Researcher: How does a binder grip a mostly greasy patch that also carries charge? This site pairs a helical face, with Glu79, Ala80 and Ala83, with a hydrophobic stretch around Phe91, Val102 and Val104. Gln88 and Arg106 add polar groups that also need suitable partners. The target is a putative quinol monooxygenase from Microvirga, and the binder is a nanobody. Both are numbered sequentially along the chains shown, not by an antibody scheme.

Target sequence: MATNGPGQSYGSVLPGAYSIVAQVRAKPGKEADLRAATLPLIDLVRGDPKNLVYFLQENRESPGHFIFYEVFATLEDFEAHNAMPYVQDWFSRLPDLADGGVEVLRMEILGV

Starting nanobody: QVQLVESGGGLVQAGGTLKLSCAASGSISSFPLMAWYRQAPGKQRELVASIISGGFKMYADSVKGRFTISKDNAENTLYLRMNSLKPEDTAVYYCKAISVEDGEPHTYWGQGTQVTVSS

A model of the two together, with the target as the first chain:
């Protein structure tokens, strides 16, 4: 029987919650490097209870194309997440690893 | 205690440009995230733009391509350059900063500066 780890609280998501769809694309030849730089975020983010849902996804048809699906209770929690040192460290690596930075869609959870 | 003071607001005609400044009493390199919010009469306060350490920037869709957020660590100042202003940009603009101490976020707000865009 699987349970959510620390910082993964799907059952706590309410309508109106602040959700993020973010995507990043590796430079040609940097796909494995970007994956290696990004995977450690999973455990670090899930250690923070403000992150209600956090899935790192890689496009099955486009290696090196990653999409984050994230849910927070509020915009303030998303901002706090972006302020964390491990998130800032990840962003600092992107100029060498990714094309075009990070595209972010800011979404509202309409139903649970 | 951190203090944030906005300036640079005023009255401008549609199509004009303004540059807002937010002076911080402490080093802005201590703020992993800084942002501009605005509140128009009768509306809720909304995010306009944010910047994190390392330079990643996010913008509200309504201002993309027209507004630019930036910061100058040497001047201890956050900026918002607003081009192609529209009457719907009329609002009080607020500066926001977040510090993280021992894993705990702390939020600071300025008192705001009025921007009025006339047609």
């Amino acid at each position: 029987m699987a349970t959510n780890g620390p910082g993964q609280s799907y059952g706590s998501v309410l309508p109106g919650a602040y959700s993020i769809v973010a995507q990043v694309r590796a430079k040609p030849g940097k796909e494995a490097d970007l994956r290696a730089a990004t995977l450690p975020l999973i455990d670090l983010v899930r250690g923070d209870p403000k992150n209600l849902v956090y899935f790192l996804q890689e496009n099955r048809e486009s290696p090196g194309h990653f999409i984050f699906y994230e849910v927070f209770a509020t915009l303030e929690d998303f901002e706090a997440h972006n302020a964390m040192p491990y998130v800032q460290d990840w962003f600092s690596r992107l100029p060498d690893l990714a094309d075009g930075g990070v595209e972010v869609l800011r979404m509202e959870i309409l139903g649970v | 205690q951190v203090q944030l003071v906005e300036s640079g607001g005023g009255l401008v005609q549609a199509g004009g440009t303004l540059k807002l400044s937010c002076a911080a009493s402490g080093s802005i390199s201590s703020f992993p995230l800084m942002a501009w919010y605005r509140q128009a009469p009768g509306k809720q306060r909304e995010l306009v733009a944010s910047i994190i350490s390392g330079g990643f920037k996010m913008y509200a869709d309504s201002v993309k391509g027209r507004f630019t957020i930036s910061k100058d660590n040497a001047e201890n100042t956050l900026y918002l350059r607003m081009n192609s202003l529209k009457p719907e940009d009329t609002a009080v603009y607020y500066c926001k900063a977040i510090s993280v101490e021992d894993g705990e976020p702390h939020t600071y707000w300025g008192q705001g500066t009025q921007v009025t865009v006339s047609s």

Modeller: Everything said here about binding comes from computed structures, not from measurements. In the starting model, the nanobody's CDR2 covers the hydrophobic stretch while CDR1 and CDR3 cover the helix. Its Lys96 forms a salt bridge with the target's Glu79.

Researcher: State whether Leu33Gln in CDR1, with Tyr59Phe in CDR2, is favourable or unfavourable for binding.

Modeller: Unfavourable, by a large predicted margin, so the start remains the running best. Leu33 packs against the target's Glu79 and Tyr59 only grazes Arg106; the variant has no reliable placement. Trading a greasy side chain for a polar one at 33 may cost packing, but the pair can't be separated.

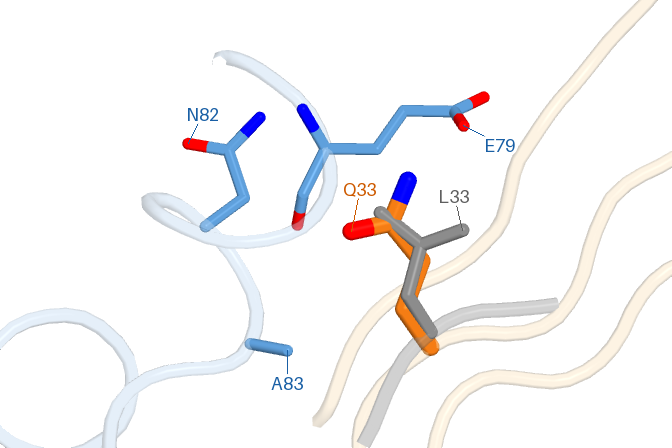
Leu33Gln close-up, with the old side chain gray, the new one orange, and target residues Glu79, Asn82 and Ala83 blue. These views use one predicted model apiece and draw its polar contacts as dashes; only those that persist from model to model count as bonds in the text.

Researcher: Quick sanity check on Phe56Met in CDR2 plus Ile98Lys in CDR3: gain, loss, or wash?

Modeller: Loss, and a large one as modelled; neither swap is kept. Phe56 lies against the target's Phe91, Val102 and Val104, and Ile98 against Glu79 and Ala83. Neither new contact set can be read with confidence. Lys98 could pair with Glu79 in principle, but it gives up a greasy side chain, which may matter more.

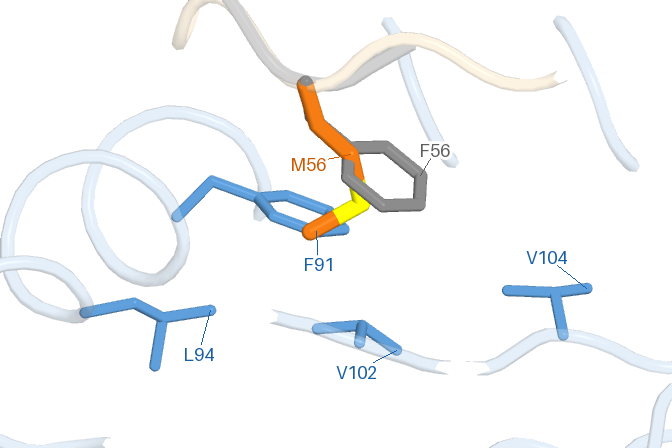
Phe56Met, laid onto the earlier design's pose, near target residues Phe91, Leu94, Val102 and Val104.

Researcher: I'm curious whether Phe56Met with Met58Phe, both in CDR2, is predicted to hold the target more firmly than the running best does.

Modeller: No, much less firmly, according to the model, and the start stands. Met58 normally packs on the target's Phe78 and Val104, beside Phe56's patch. The new pose is too uncertain to interpret. Losing the aromatic ring at 56 is one plausible cause.

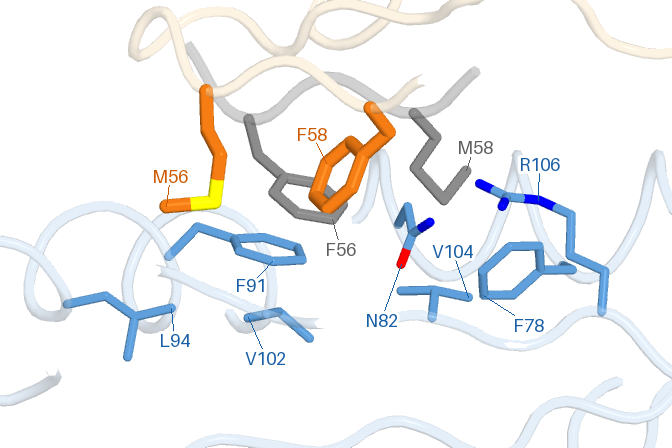
Phe56Met and Met58Phe beside target residues Phe78, Phe91, Val102, Val104 and Arg106.

Researcher: State whether Leu33His in CDR1 with Met58Trp in CDR2 is favourable or unfavourable.

Modeller: Unfavourable, with a large predicted drop; both swaps are discarded. Leu33's packing on Glu79 and Met58's on Phe78 and Val104 have no dependable replacement. Trp is much bulkier than Met and may not fit, though His33 could equally be to blame.

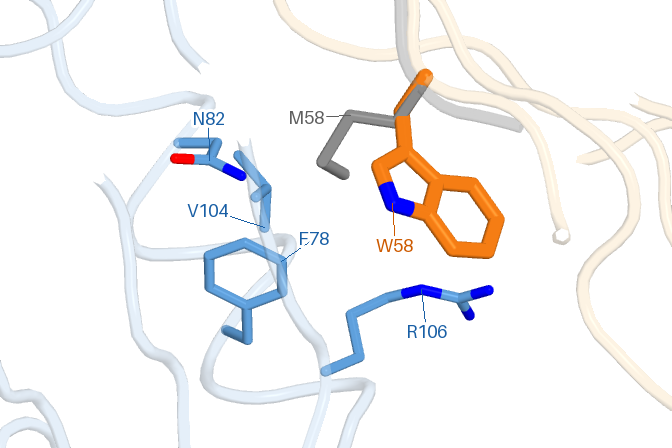
Met58Trp, laid onto the earlier design's pose, near target residues Phe78, Asn82, Val104 and Arg106.

Researcher: Ser53Val plus Phe56Arg, both in CDR2: gain, loss, or wash?

Modeller: A large loss, by prediction, and the running best is unchanged. Ser53 hydrogen-bonds to the target's Gln88, while Phe56 fills the hydrophobic patch. The model finds no trustworthy arrangement for the replacements. Arg56 would bring a charge to greasy surroundings, a likely penalty.

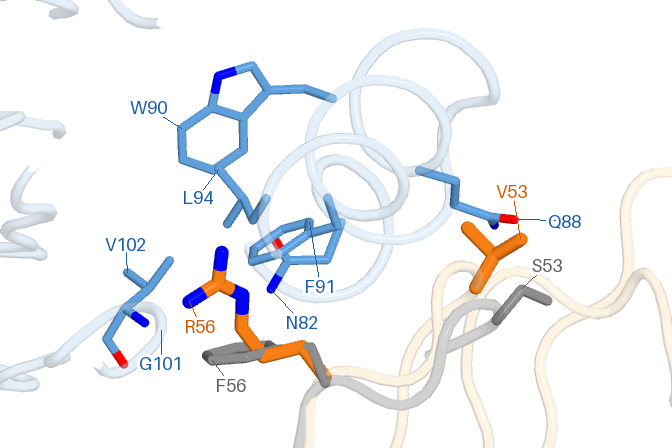
Ser53Val and Phe56Arg, laid onto the earlier design's pose, near target residues Gln88, Phe91 and Val102.

Researcher: Would Leu33Glu in CDR1 and Val100Ile in CDR3 be expected to bind more firmly than the running best?

Modeller: No, far less firmly in the predictions, so the start carries on. Val100 packs on the target's Ala83 and Met84, and Leu33 on Glu79. The variant's own contacts can't be trusted. Glu33 would put like charges close together, which probably hurts; Val100Ile is a much milder change.

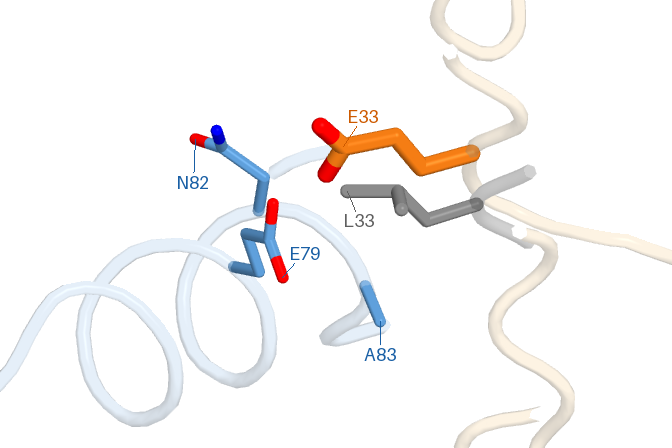
Leu33Glu close-up with target residues Glu79, Asn82 and Ala83.

Researcher: State whether Ser53Glu with Met58Phe, again in CDR2, is favourable or unfavourable.

Modeller: Unfavourable, and strongly so as computed; neither is carried forward. At stake are Ser53's hydrogen bond to Gln88 and Met58's packing on Phe78 and Val104. With the new placement unclear, the contacts don't say which swap does the damage.

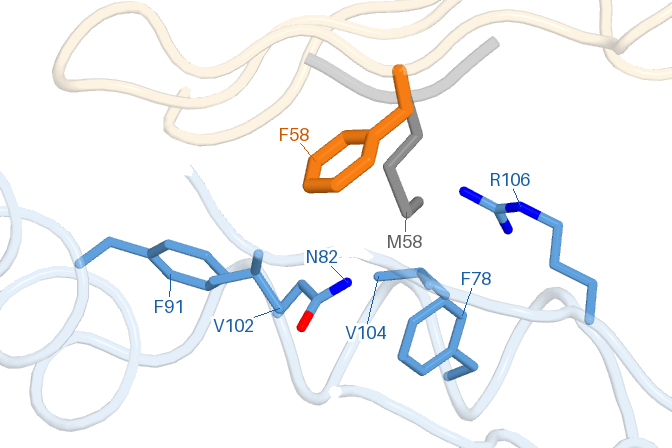
Met58Phe close-up with target residues Phe78, Phe91, Val102, Val104 and Arg106.

Researcher: Pro32Arg in CDR1 plus Phe56Glu in CDR2: gain, loss, or wash?

Modeller: Loss, predicted to be large, and the start holds its place. Pro32 packs on the target's Ala83 and Gln88. The model can't place either new side chain securely. Glu56, like Arg56 before it, sets a charge against a hydrophobic patch, which may be the problem.

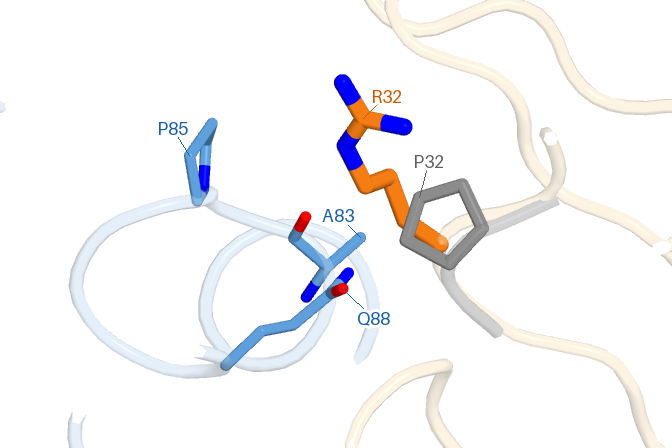
Pro32Arg, laid onto the earlier design's pose, near target residues Ala83, Pro85 and Gln88.

Researcher: Turning to the end of CDR3, do Pro105Leu and Thr107His give a firmer predicted hold than the running best?

Modeller: No, a much weaker one in the model, and both are dropped. Pro105 packs on the target's Ala80, whereas Thr107 only brushes Glu76. No clear new interface emerges, and these modest contacts don't explain so large a loss.

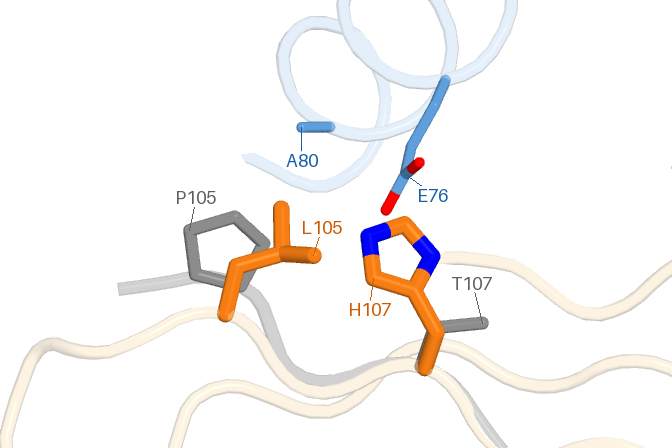
Pro105Leu and Thr107His, laid onto the earlier design's pose, near target residues Glu76 and Ala80.

Researcher: State whether Pro32Asn in CDR1 with Phe56Trp in CDR2 is favourable or unfavourable.

Modeller: Favourable, a plain predicted gain, and this becomes the running best. Asn32's side chain hydrogen-bonds to the backbone of the target's Ala83, its own backbone bonds to Gln88, and it still packs on Ala83. Trp56 keeps Phe56's three partners, and the unchanged Met58 now packs on Arg106. Asn's added polarity and Trp's larger aromatic surface may both help; their shares are unknown.

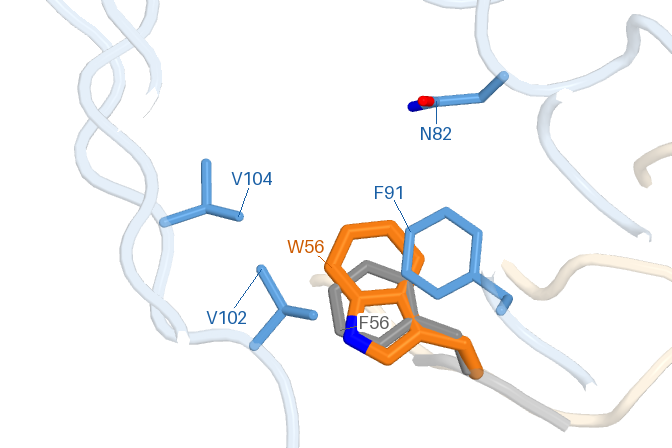
Phe56Trp close-up with target residues Asn82, Phe91, Val102 and Val104.

Researcher: On that new background, Ser53Asn in CDR2 plus Ile98Phe in CDR3: gain, loss, or wash?

Modeller: Loss, a large one by prediction, so the Asn32/Trp56 design stays. Ser53's hydrogen bond to Gln88 and Ile98's packing on Glu79 and Ala83 give way to an unsettled pose. Phe98 is bulkier than Ile and may crowd the helix, but Asn53 isn't cleared.

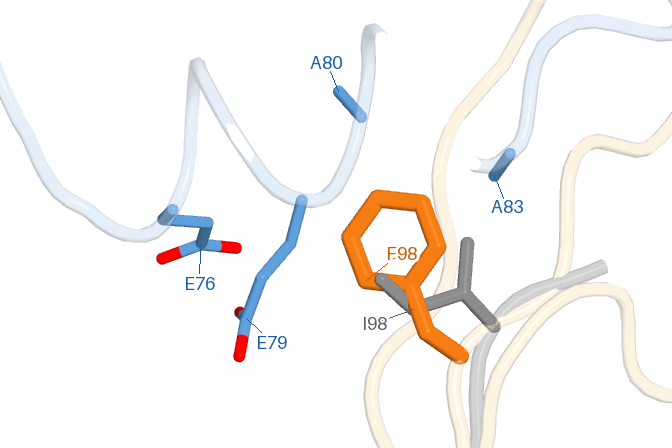
Ile98Phe close-up with target residues Glu76, Glu79, Ala80 and Ala83.

Researcher: Is the neighbouring CDR2 pair, Ser53Asp and Gly54Ala, predicted to grip more firmly than the running best?

Modeller: Yes, more firmly, a plain modelled gain, and both swaps are kept. Asp53 now reaches Gln88 through its backbone. Ala54, where Gly made no steady contact, adds another backbone hydrogen bond to Gln88 and packs on Gln88 and Phe91. Nearby, Ile52 gains packing on Asn82. Ala's small nonpolar side chain plausibly helps, though the pair's effects aren't separated.

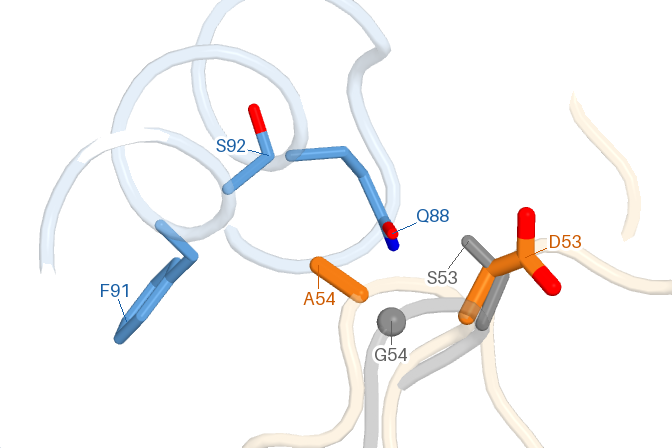
Ser53Asp and Gly54Ala beside target residues Gln88, Phe91 and Ser92.

Researcher: State whether Asn32Ser in CDR1 with Ile98Tyr in CDR3 is favourable or unfavourable.

Modeller: Unfavourable, with a large predicted loss; Asn32 and Ile98 stay. Asn32's bonds to Ala83 and Gln88, and Ile98's packing on Glu79 and Ala83, have no clear successors. Tyr98 is much larger than Ile, so crowding is possible, while Ser32 is shorter than Asn and may reach less well.

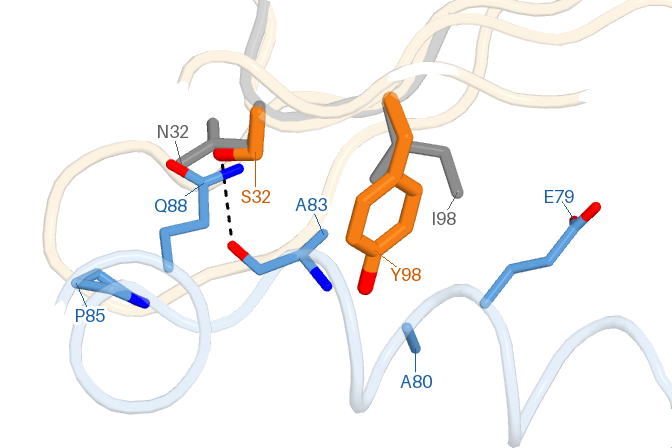
Asn32Ser and Ile98Tyr beside target residues Glu79, Ala80, Ala83, Pro85 and Gln88.

Researcher: Trp56Tyr in CDR2 plus Val100Trp in CDR3: gain, loss, or wash?

Modeller: A large loss, as modelled, and the running best is untouched. There, Trp56 packs on Phe91, Val102 and Val104, and its side chain hydrogen-bonds to Val102's backbone; Tyr56 keeps only Phe91. Trp100 retains Met84 and Pro85 but loses Ala83. Ala54's bond to Gln88 and Met58's packing on Arg106 also vanish. Tyr's smaller aromatic surface may contribute.

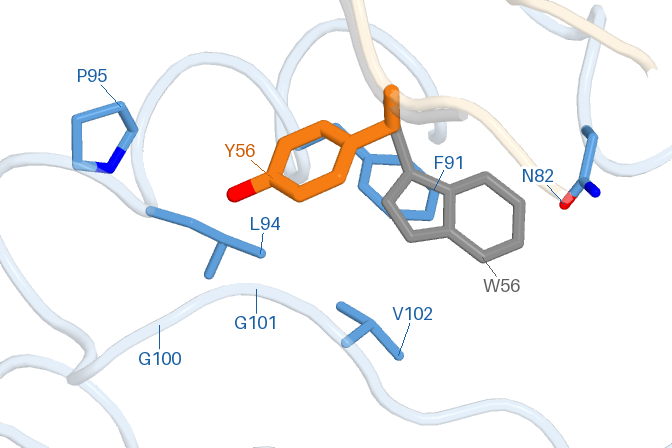
Trp56Tyr close-up with target residues Phe91, Leu94, Pro95 and Val102.

Researcher: Do Asp53Leu in CDR2 and Ile98Lys in CDR3 together promise a firmer hold than the running best?

Modeller: No, a far looser one by prediction, so neither goes forward. Asp53's backbone bond to Gln88 and Ile98's packing on the helix can't be traced in the variant. Lys98 again replaces a greasy side chain with a charged one, a plausible cost, but Leu53 may share the blame.

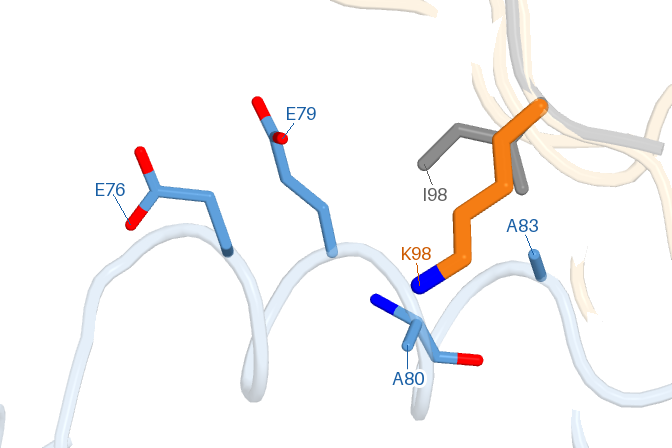
Ile98Lys, laid onto the earlier design's pose, near target residues Glu76, Glu79, Ala80 and Ala83.

Researcher: State whether Trp56Phe with Met58Glu, both in CDR2, is favourable or unfavourable.

Modeller: Unfavourable, a plain predicted loss rather than a large one, and the running best remains. Phe56 keeps all three packing partners but not Trp's hydrogen bond to Val102's backbone. Glu58 gains a salt bridge with the target's Arg106 yet gives up Met58's packing on Phe78. The new charge pair apparently doesn't cover the combined losses.

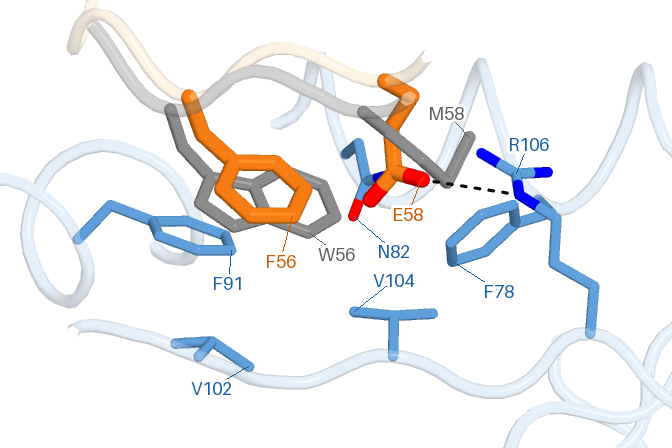
Trp56Phe and Met58Glu beside target residues Phe78, Phe91, Val102, Val104 and Arg106.

Researcher: Val100Asn and Gly103Tyr, both in CDR3: gain, loss, or wash?

Modeller: Loss, and a large one in the predictions, so both are rejected. Val100 packs on Ala83, Met84 and Pro85; Asn100 makes only glancing contact there. Tyr103 does gain packing on Met84 and Pro85, but Ile98 loses Ala83. Polar Asn probably suits this greasy spot poorly, and Tyr103 doesn't make up for it.

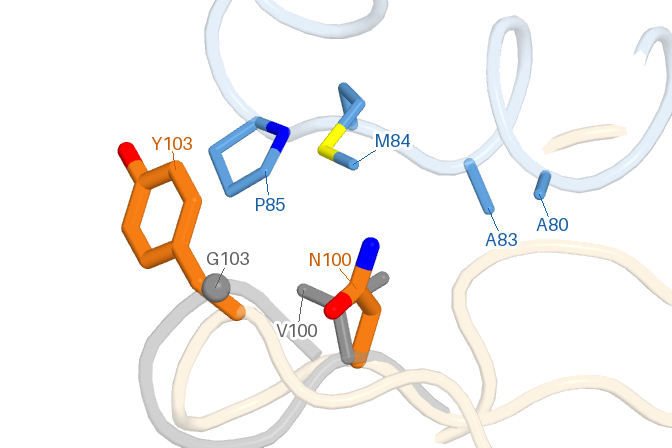
Val100Asn and Gly103Tyr beside target residues Ala80, Ala83, Met84 and Pro85.

Researcher: Which design finishes on top, and what does it teach?

Modeller: The best is the one carrying Pro32Asn, Ser53Asp, Gly54Ala and Phe56Trp. Its predicted improvement over the start is large, though confidence in the modelled interface is only moderate.

Final nanobody: QVQLVESGGGLVQAGGTLKLSCAASGSISSFNLMAWYRQAPGKQRELVASIIDAGWKMYADSVKGRFTISKDNAENTLYLRMNSLKPEDTAVYYCKAISVEDGEPHTYWGQGTQVTVSS

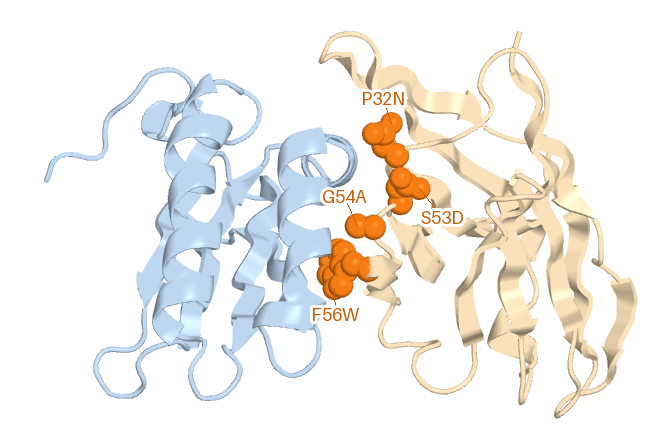
The whole final complex, with the target pale blue, the binder pale orange, and the side chains that differ from the start shown as orange spheres.

Researcher: So what does this target want from a binder?

Modeller: The predictions favor a broad aromatic at binder position 56, against Phe91, Val102 and Val104. Trp is in the best design, Phe serves in the start, and variants with Met, Arg, Glu or Tyr there all fare worse. At 58, Met does better than Phe, Trp or Glu, even when Glu finds Arg106.

Against the helix, they favor keeping Leu33, Ile98 and Val100: medium-sized, greasy side chains. Every variant that changes one of them loses, whether the newcomer is polar, charged or bulky. Lys96 and Tyr37, which both engage Glu79, are never varied, so their importance is only inferred.

Around Ala83 and Gln88, Asn32 and the Asp53/Ala54 pair look best, supplying hydrogen bonds and a little packing. Other choices at 53, namely Val, Glu, Asn and Leu, all sit in losing variants.

What to avoid, then, is charge against the hydrophobic patch, and extra bulk or polarity along the helix. Since every variant pairs two swaps, these are leanings about positions, not proof for any single residue.